Mutations in an antibody Fv directed at the ManR PRD domain

The target was a PRD domain of ManR, a transcriptional regulator from Bacillus subtilis. The site comprised a helical surface and an adjoining loop, where hydrophobic side chains lay among polar and charged ones. All structures and binding effects described here were computed, and none is an experimental finding.

Target sequence: KFLHYEVDFVTKEIKSLQKKHSLYFTDETFESLLLHTLLMVRRIKMKQPISLSPKEMAAVKKKKEYQWTFACLQRLEPVFAIRFPEEEAVYLTLHILGGKVRYPLQ

Starting Fv: VH: QVQLVQSGAEVKKPGSSVKVSCKASGYTFTDYTISWVRQAPGQGLEYLGYIFPGSDATMYNEKFKGRVTITADKSTSTAYMELSSLRSEDTAVYYCARTPRIPEDDDKGNVWGQGTMVTVSS VL: DVVMTQSPLSLPVTLGQPASISCRSSQSVLHFVNNNFLNWFQQRPGQSPRRLIYKASNRDSGVPDRFSGSGSGTDFTLKISRVEAEDVGVYYCMQYRFLPETFGQGTKLEIK

Modelled complex:
């Protein structure tokens, strides 16, 4: 359903995100991020991006995880020949915030 | 040491096609995009599209819809731009340019080929 | 497509004097977190274009510090603090936040 190069590039970028920020995704969180990123690419190519309220957008865009997600997605833009809308970056950020993630805070 | 060398000048008749090559050297071909830009005589720069050889994904300026095809041959580190159904207004210098895959790597440099003059005359 | 509008289109300058070129975009090119996706290029007579400035304000390697870029969102400026003879050519801004990437019309800098 998804091409090998698509899975490989997205997997590489999620792993890079983990390494850069010392994050520890569970297998469930990793697989969810991978799947939702690939589905997001399809929505963008079909010109059917998700819609979020301005209030929700503003709240999430203040989070450090948004900046991390945004940087990750920028690296994928030429791979897929797209530009990611901010709504999709916010949506993916919500998956990180709601997922089982272990931060390096201690 | 990063270098893009383009094929030579071409003279074409209206209605025909042209295929310009861009041979890359001095870097990992699959890590950077190759963009194509043209410049008609005495005019400004006009973006045609790009290819990322690592995925073969392409983006085309819709102004040229259906007439531009951009490809890459990883085995020879060469990108190609083909423009079909040529018209006199397609007379221009065609450039290839290497750009970083992502905007945060813009400091890795921006390299242009020497340009290829394509003349379309009836 | 995002329209990039440069002014002036022709810029005669006396050697040693400052020069300033304006670029305005039809849509904000500020992408996500404070990244203005705006490049400046120089094209000397008979040569391929050369990038001077990336992300609105960052000089490329080998570009003299007399060149500086500024601005954000929709309004951008390229400045040359003291014009030298080698600066003759055409200067283009380009946005790359939206596909397709688009150029300004160009500003021809000449020594008067």
């Amino acid at each position: 359903k998804f091409l090998h190069y698509e899975v490989d590039f997205v997997t590489k970028e999620i792993k890079s995100l983990q390494k850069k920020h010392s994050l520890y995704f569970t297998d469930e969180t990793f697989e969810s991020l991978l799947l939702h990123t690939l589905l997001m690419v399809r929505r963008i190519k079909m010109k059917q991006p998700i819609s979020l309220s301005p209030k929700e957008m503003a709240a999430v865009k203040k989070k450090k995880e948004y900046q991390w997600t945004f940087a990750c997605l920028q690296r994928l833009e030429p791979v897929f020949a797209i530009r990611f809308p901010e709504e999709e970056a916010v949506y993916l950020t919500l998956h990180i915030l709601g997922g089982k993630v272990r931060y390096p805070l201690q | 040491q990063v270098q893009l060398v383009q094929s030579g000048a071409e003279v074409k008749k209206p209605g025909s096609s042209v295929k310009v090559s861009c041979k890359a050297s001095g870097y990992t071909f699959t890590d950077y995009t190759i963009s194509w830009v043209r410049q008609a005589p005495g005019q400004g720069l006009e973006y045609l599209g790009y290819i990322f050889p690592g995925s073969d994904a392409t983006m085309y300026n819709e102004k040229f819809k259906g007439r531009v095809t951009i490809t890459a041959d990883k085995s020879t580190s060469t990108a190609y731009m083909e423009l079909s159904s040529l018209r006199s207004e397609d007379t221009a210098v065609y450039y290839c340019a290497r750009t970083p895959r992502i905007p945060e790597d813009d400091d890795k440099g921006n390299v242009w080929g020497q340009g290829t003059m394509v003349t379309v005359s009836s | 497509d995002v329209v990039m509008t440069q002014s002036p289109l022709s810029l005669p300058v006396t050697l040693g004097q400052p020069a300033s070129i304006s670029c305005r975009s039809s849509q904000s090119v500020l992408h996500f977190v404070n990244n203005n996706f705006l490049n400046w290029f120089q094209q000397r007579p008979g040569q391929s274009p050369r990038r001077l400035i990336y992300k609105a304000s960052n000089r490329d390697s080998g570009v003299p510090d007399r060149f500086s870029g500024s601005g954000s969102g929709t309004d951008f400026t390229l400045k040359i603090s003291r014009v030298e003879a080698e600066d003759v050519g055409v200067y283009y801004c380009m946005q790359y936040r939206f596909l397709p990437e688009t150029f300004g019309q160009g500003t021809k800098l000449e020594i008067k």

Numbering is sequential along each chain. Binder residues are marked heavy or light, and all others belong to the target. Each trial was built on and compared with the reference, the best design up to that point.

Trial 1, heavy p.Tyr50Lys/light p.Leu99Gln, replaced a CDR-H2 ring resting on Pro78 and Ala81 and a CDR-L3 leucine against Ile82 and Arg83. The pair pushed predicted binding sharply downward. No reliable pose emerged, perhaps because two hydrophobic contacts became polar at once.

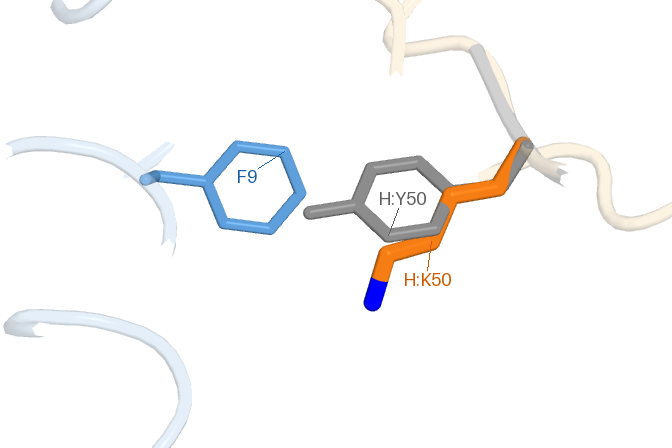
Heavy p.Tyr50Lys near Phe9, with the old binder overlaid on the new pose (old side chain gray, new orange, target blue). These views use one predicted model apiece and draw its polar contacts as dashes; the text follows the consensus of the predictions, so the two can differ.

In trial 2, heavy p.Arg101Leu/light p.Phe37Arg, the original CDR-H3 arginine paired with Glu13 and touched Arg75 and Pro78, while the phenylalanine grazed Gln74. Carrying both mutations, the binder was predicted to attach more firmly and became the reference. Heavy Leu101 kept the Pro78 contact, and light Arg37 formed a salt bridge with Glu77 despite lying near Arg83. That bridge, relief of repulsion from Arg75, or both may have helped.

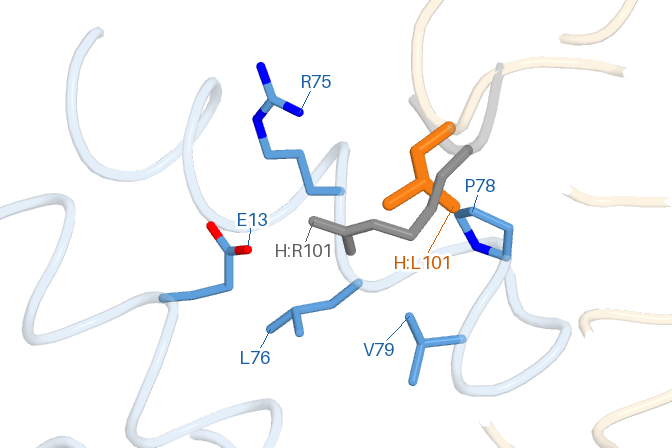
Heavy p.Arg101Leu with Glu13, Arg75 and Pro78.

Trial 3, light p.His31Phe, altered a CDR-L1 histidine that touched Phe70 and Phe84 and hydrogen-bonded to the latter's backbone. The modelled effect on binding was about neutral. The new ring also reached Pro85 and Glu86, possibly offsetting the lost bond.

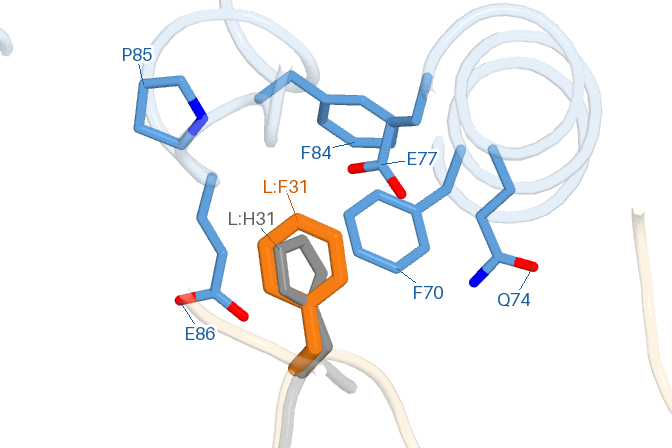
Light p.His31Phe with Phe70, Phe84, Pro85 and Glu86.

Trial 4, heavy p.Tyr50Ser/light p.Glu101Asp, removed the ring on Pro78 and Ala81 and shortened the acid paired with Arg83. The predictions suggested a probable loss in affinity. The salt bridge survived but the serine made no stable contact, pointing tentatively to lost packing.

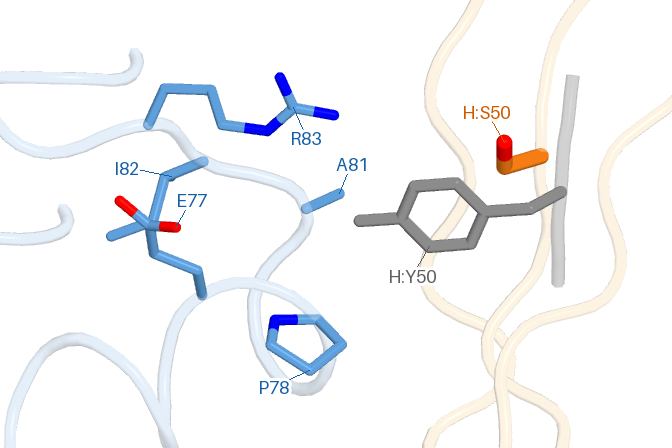
Heavy p.Tyr50Ser with Pro78 and Ala81.

Trial 5, heavy p.Ala57Ser/p.Ile102Asn, changed an alanine on Phe80 and an isoleucine along Gln74 and Arg75. In silico, affinity declined relative to the reference. The serine added a hydrogen bond to the Val79 backbone, but the asparagine touched only Arg75. New polar bonds apparently did not repay the loss of nonpolar surface.

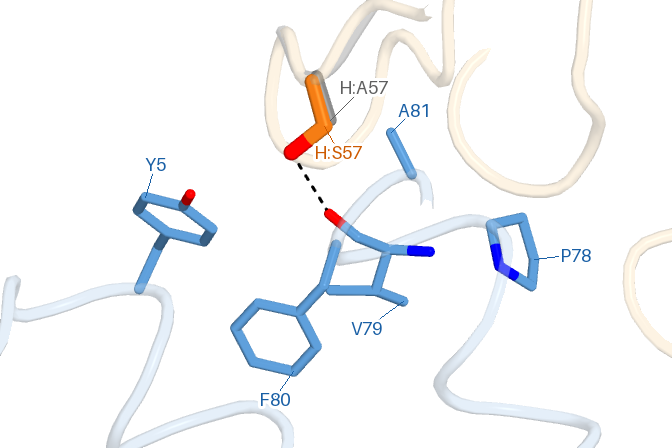
Heavy p.Ala57Ser with Val79 and Phe80.

Trial 6, heavy p.Asp105Tyr/light p.Leu99Glu, replaced an aspartate paired with Arg75 and the leucine on Ile82 and Arg83. Together they drove predicted binding far down, leaving no dependable pose. Burying a charge against Ile82 may have been costly, as may breaking the salt bridge.

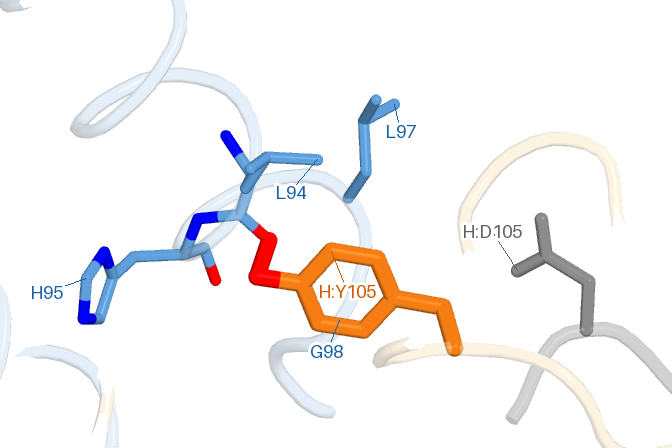
Heavy p.Asp105Tyr near Leu94, His95 and Leu97, with the old binder overlaid on the new pose.

Trial 7, heavy p.Thr58Ala/light p.His31Tyr, involved a threonine that brushed Ala81 and the histidine on Phe70 and Phe84. With these, the binder was expected to attach about as firmly. The alanine stayed peripheral, and the tyrosine seemingly filled the histidine's role, retaining its packing and backbone bond.

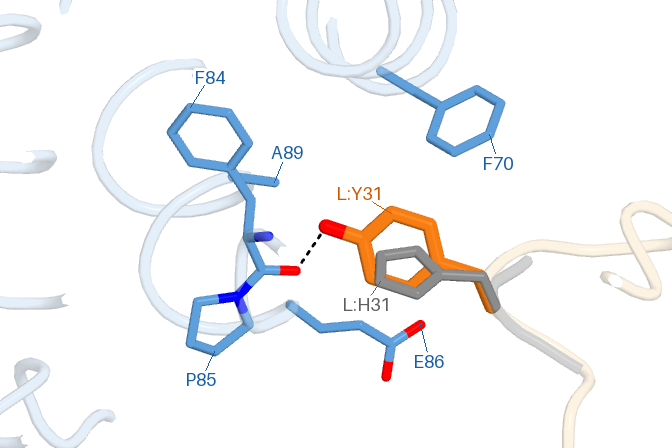
Light p.His31Tyr with Phe70, Phe84 and Glu86.

Trial 8, heavy p.Tyr50Val/light p.Phe32Gln, exchanged two rings, one on Pro78 and Ala81, the other on Tyr66, Gln67 and Phe70. The computed effect on binding was detrimental. The valine found no stable partner, the glutamine met Phe70 and Glu86, and the pose shifted, suggesting that one or both rings had helped seat the binder.

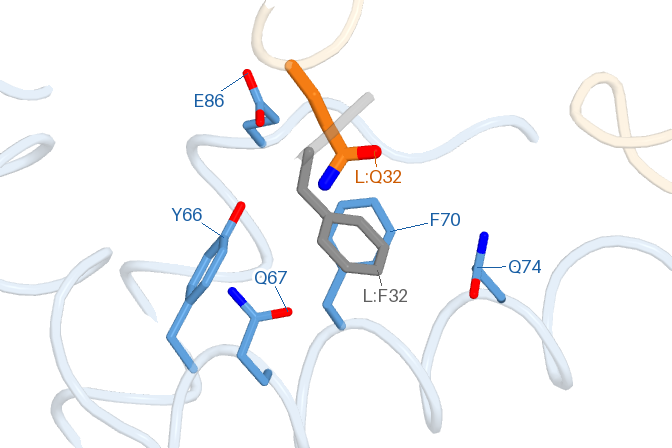
Light p.Phe32Gln with Tyr66, Phe70 and Glu86.

Trial 9, light p.His31Arg/p.Phe32Tyr, varied the neighbouring residues that shared Phe70. The likeliest reading was no real difference in predicted affinity. The arginine added a salt bridge to Glu77 without evident benefit, and both positions kept their packing, which probably explained the tolerance.

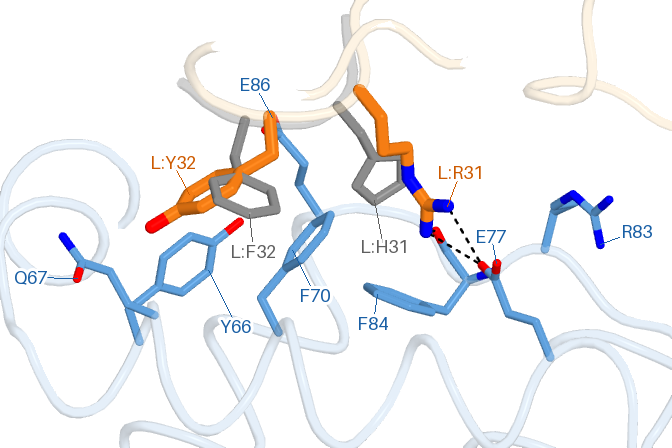
Light p.His31Arg/p.Phe32Tyr with Tyr66, Phe70, Glu77 and Phe84.

Trial 10, heavy p.Tyr50Ser/p.Gly54Leu, changed the tyrosine on Pro78 and Ala81 and a glycine scarcely reaching Phe9. Computed affinity fell far below that of the reference. Without a trustworthy pose the cause was uncertain, though leucine may have strained CDR-H2 and compounded the loss of the ring.

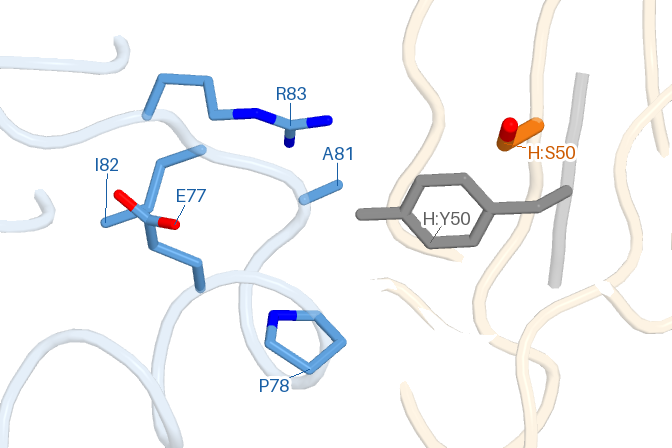
Heavy p.Tyr50Ser with Pro78, Ala81 and Ile82.

Trial 11, heavy p.Asp106Glu/light p.His31Phe, lengthened a CDR-H3 acid lacking stable contacts and replaced the histidine on Phe70 and Phe84. The pair pushed predicted binding sharply upward and was carried forward. The phenylalanine lay against Phe70, Phe84 and Glu86. Although the glutamate only brushed Gln74, the heavy Leu101 backbone now bonded to that residue, and heavy Pro103 met Ala71 and Gln74. Since the light mutation alone had been neutral, the glutamate probably resettled CDR-H3, independently or together with it.

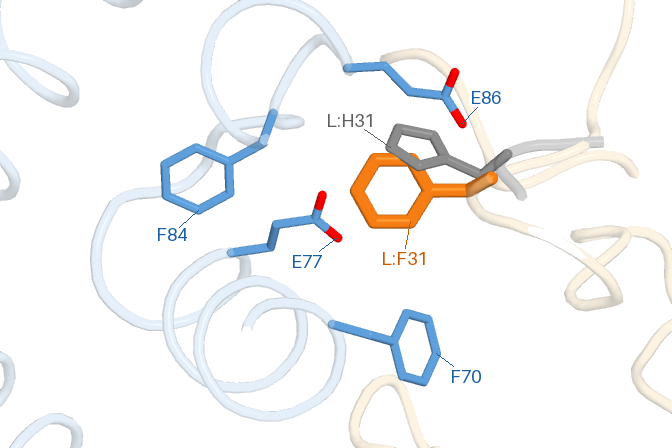
Light p.His31Phe with Phe70, Phe84 and Glu86.

Trial 12, heavy p.Ile102His/p.Pro103Met, altered the isoleucine on Arg75 and the proline on Phe70, Ala71 and Gln74. Carrying these, the binder was predicted to attach with similar firmness. The methionine made no lasting contact, but the histidine hydrogen-bonded to Gln74 and Glu77, plausibly compensating.

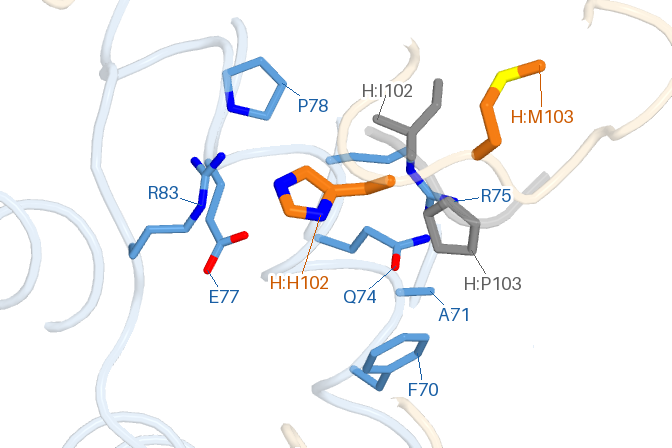
Heavy p.Ile102His/p.Pro103Met with Phe70, Gln74, Arg75 and Glu77.

Trial 13, light p.Phe98Gln, replaced a CDR-L3 ring that only skimmed Arg83. The modelled effect on binding was slightly favorable, and the variant became the reference. The glutamine was equally marginal, so the contacts did not explain the gain.

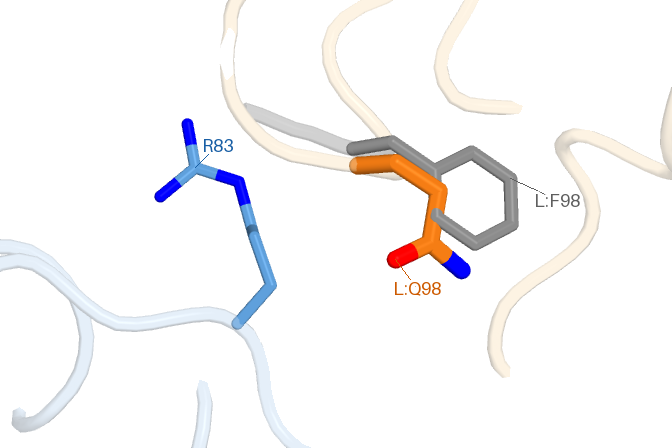
Light p.Phe98Gln with Arg83.

Trial 14, light p.Arg37Asn, changed the arginine bonded to Gln74 and paired with Glu77. The predictions pointed to a probable loss in affinity. The asparagine held neither partner, presumably being too short and lacking the complementary charge.

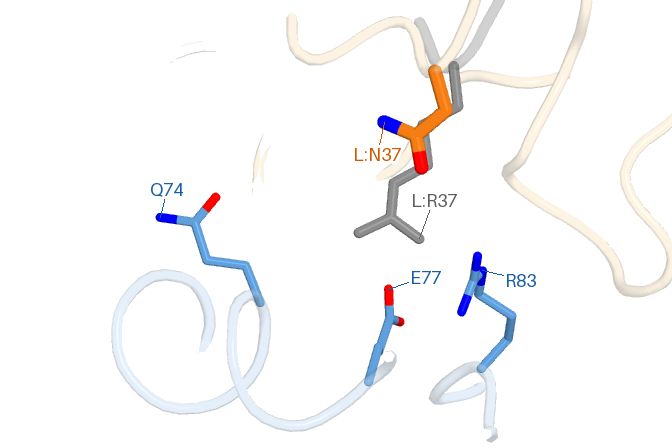
Light p.Arg37Asn with Gln74, Glu77 and Arg83.

Trial 15, light p.Arg97Tyr, replaced an arginine hydrogen-bonded to the Phe84 backbone. In silico, affinity declined steeply relative to the reference. The tyrosine merely grazed Arg83, and heavy-chain contacts rearranged, suggesting that the arginine had helped orient the whole Fv.

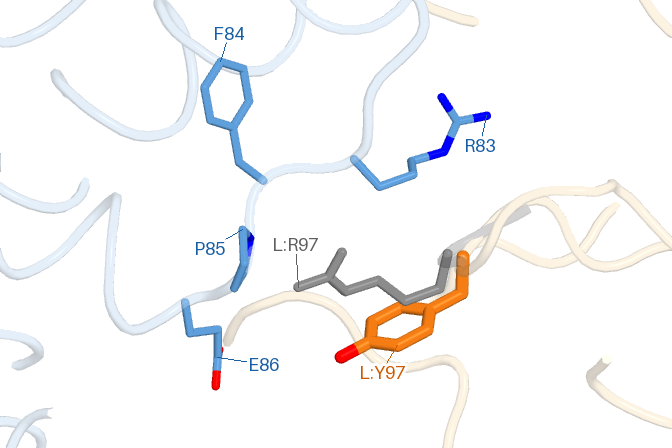
Light p.Arg97Tyr with Arg83 and Phe84.

Trial 16, light p.Phe31Tyr/p.Phe32Tyr, added hydroxyls to one ring on Phe70, Leu73 and Phe84 and another on Tyr66, Gln67, Thr69, Phe70 and Ala89. This pushed predicted binding far downward. Hydrogen bonds formed with Phe84 and Glu86, but the rings left Leu73, Thr69 and Ala89, and heavy Pro103 left Phe70 and Ala71. Each tyrosine had appeared in a neutral variant earlier, so either their combination or this reference's closer fit may have left no room for hydroxyls.

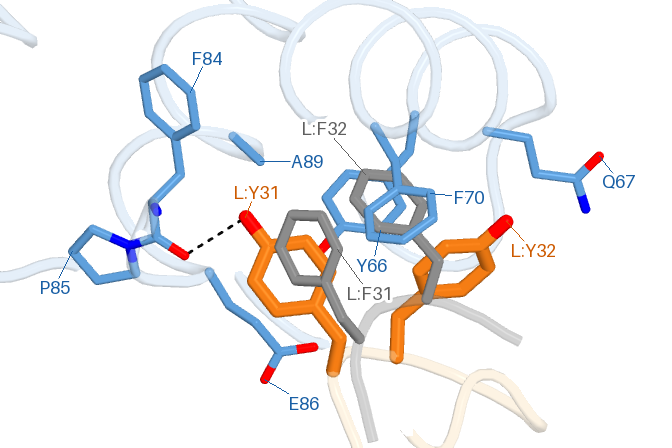
Light p.Phe31Tyr/p.Phe32Tyr with Tyr66, Phe70, Phe84 and Glu86.

Trial 17, heavy p.Tyr50Trp/p.Ala57Lys, enlarged the residues touching Ala81 and Phe80, respectively. With both, the binder was expected to attach less firmly. Each new side chain made wider contact, but the lysine approached Lys45, and repulsion or crowding may have outweighed the added packing.

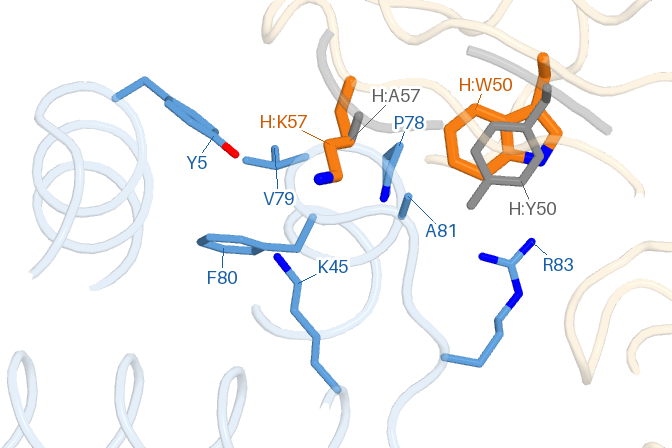
Heavy p.Tyr50Trp/p.Ala57Lys with Lys45, Pro78, Phe80 and Ala81.

The best design overall was that of trial 13, carrying heavy p.Arg101Leu/p.Asp106Glu and light p.His31Phe/p.Phe37Arg/p.Phe98Gln. Its interface was modelled with confidence, and its predicted binding was far better than that of the start.

Final Fv: VH: QVQLVQSGAEVKKPGSSVKVSCKASGYTFTDYTISWVRQAPGQGLEYLGYIFPGSDATMYNEKFKGRVTITADKSTSTAYMELSSLRSEDTAVYYCARTPLIPEDEDKGNVWGQGTMVTVSS VL: DVVMTQSPLSLPVTLGQPASISCRSSQSVLFFVNNNRLNWFQQRPGQSPRRLIYKASNRDSGVPDRFSGSGSGTDFTLKISRVEAEDVGVYYCMQYRQLPETFGQGTKLEIK

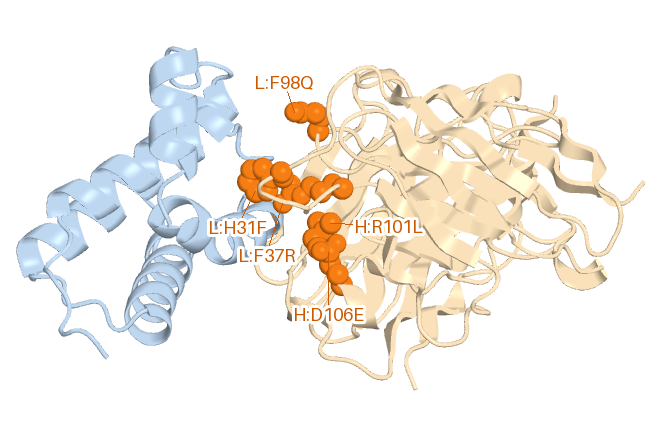
The final complex, with the target pale blue, the binder pale orange and side chains differing from the start as orange spheres.

Taken together, the predictions favored hydrophobic cover on two target patches. Light Phe31 and Phe32 covered the area around Phe70. Heavy Tyr50, Phe52, Ala57 and Leu101, with light Leu99, covered the stretch from Pro78 to Ile82. The favored polar contacts joined light Arg37 to Gln74 and Glu77, light Arg97 to the Phe84 backbone, light Glu101 to Arg83 and, in the final model, heavy Glu106 to Gln74. Heavy positions 102 and 103 tolerated a joint change.

The predictions most directly disfavored the replacements of light Arg37 and Arg97, each tested alone. Paired mutations argued less specifically against removing the ring at heavy 50, placing a polar residue at light 99, bringing positive charge near Lys45, or putting tyrosine at both light 31 and 32. Additional contacts did not by themselves ensure stronger predicted binding.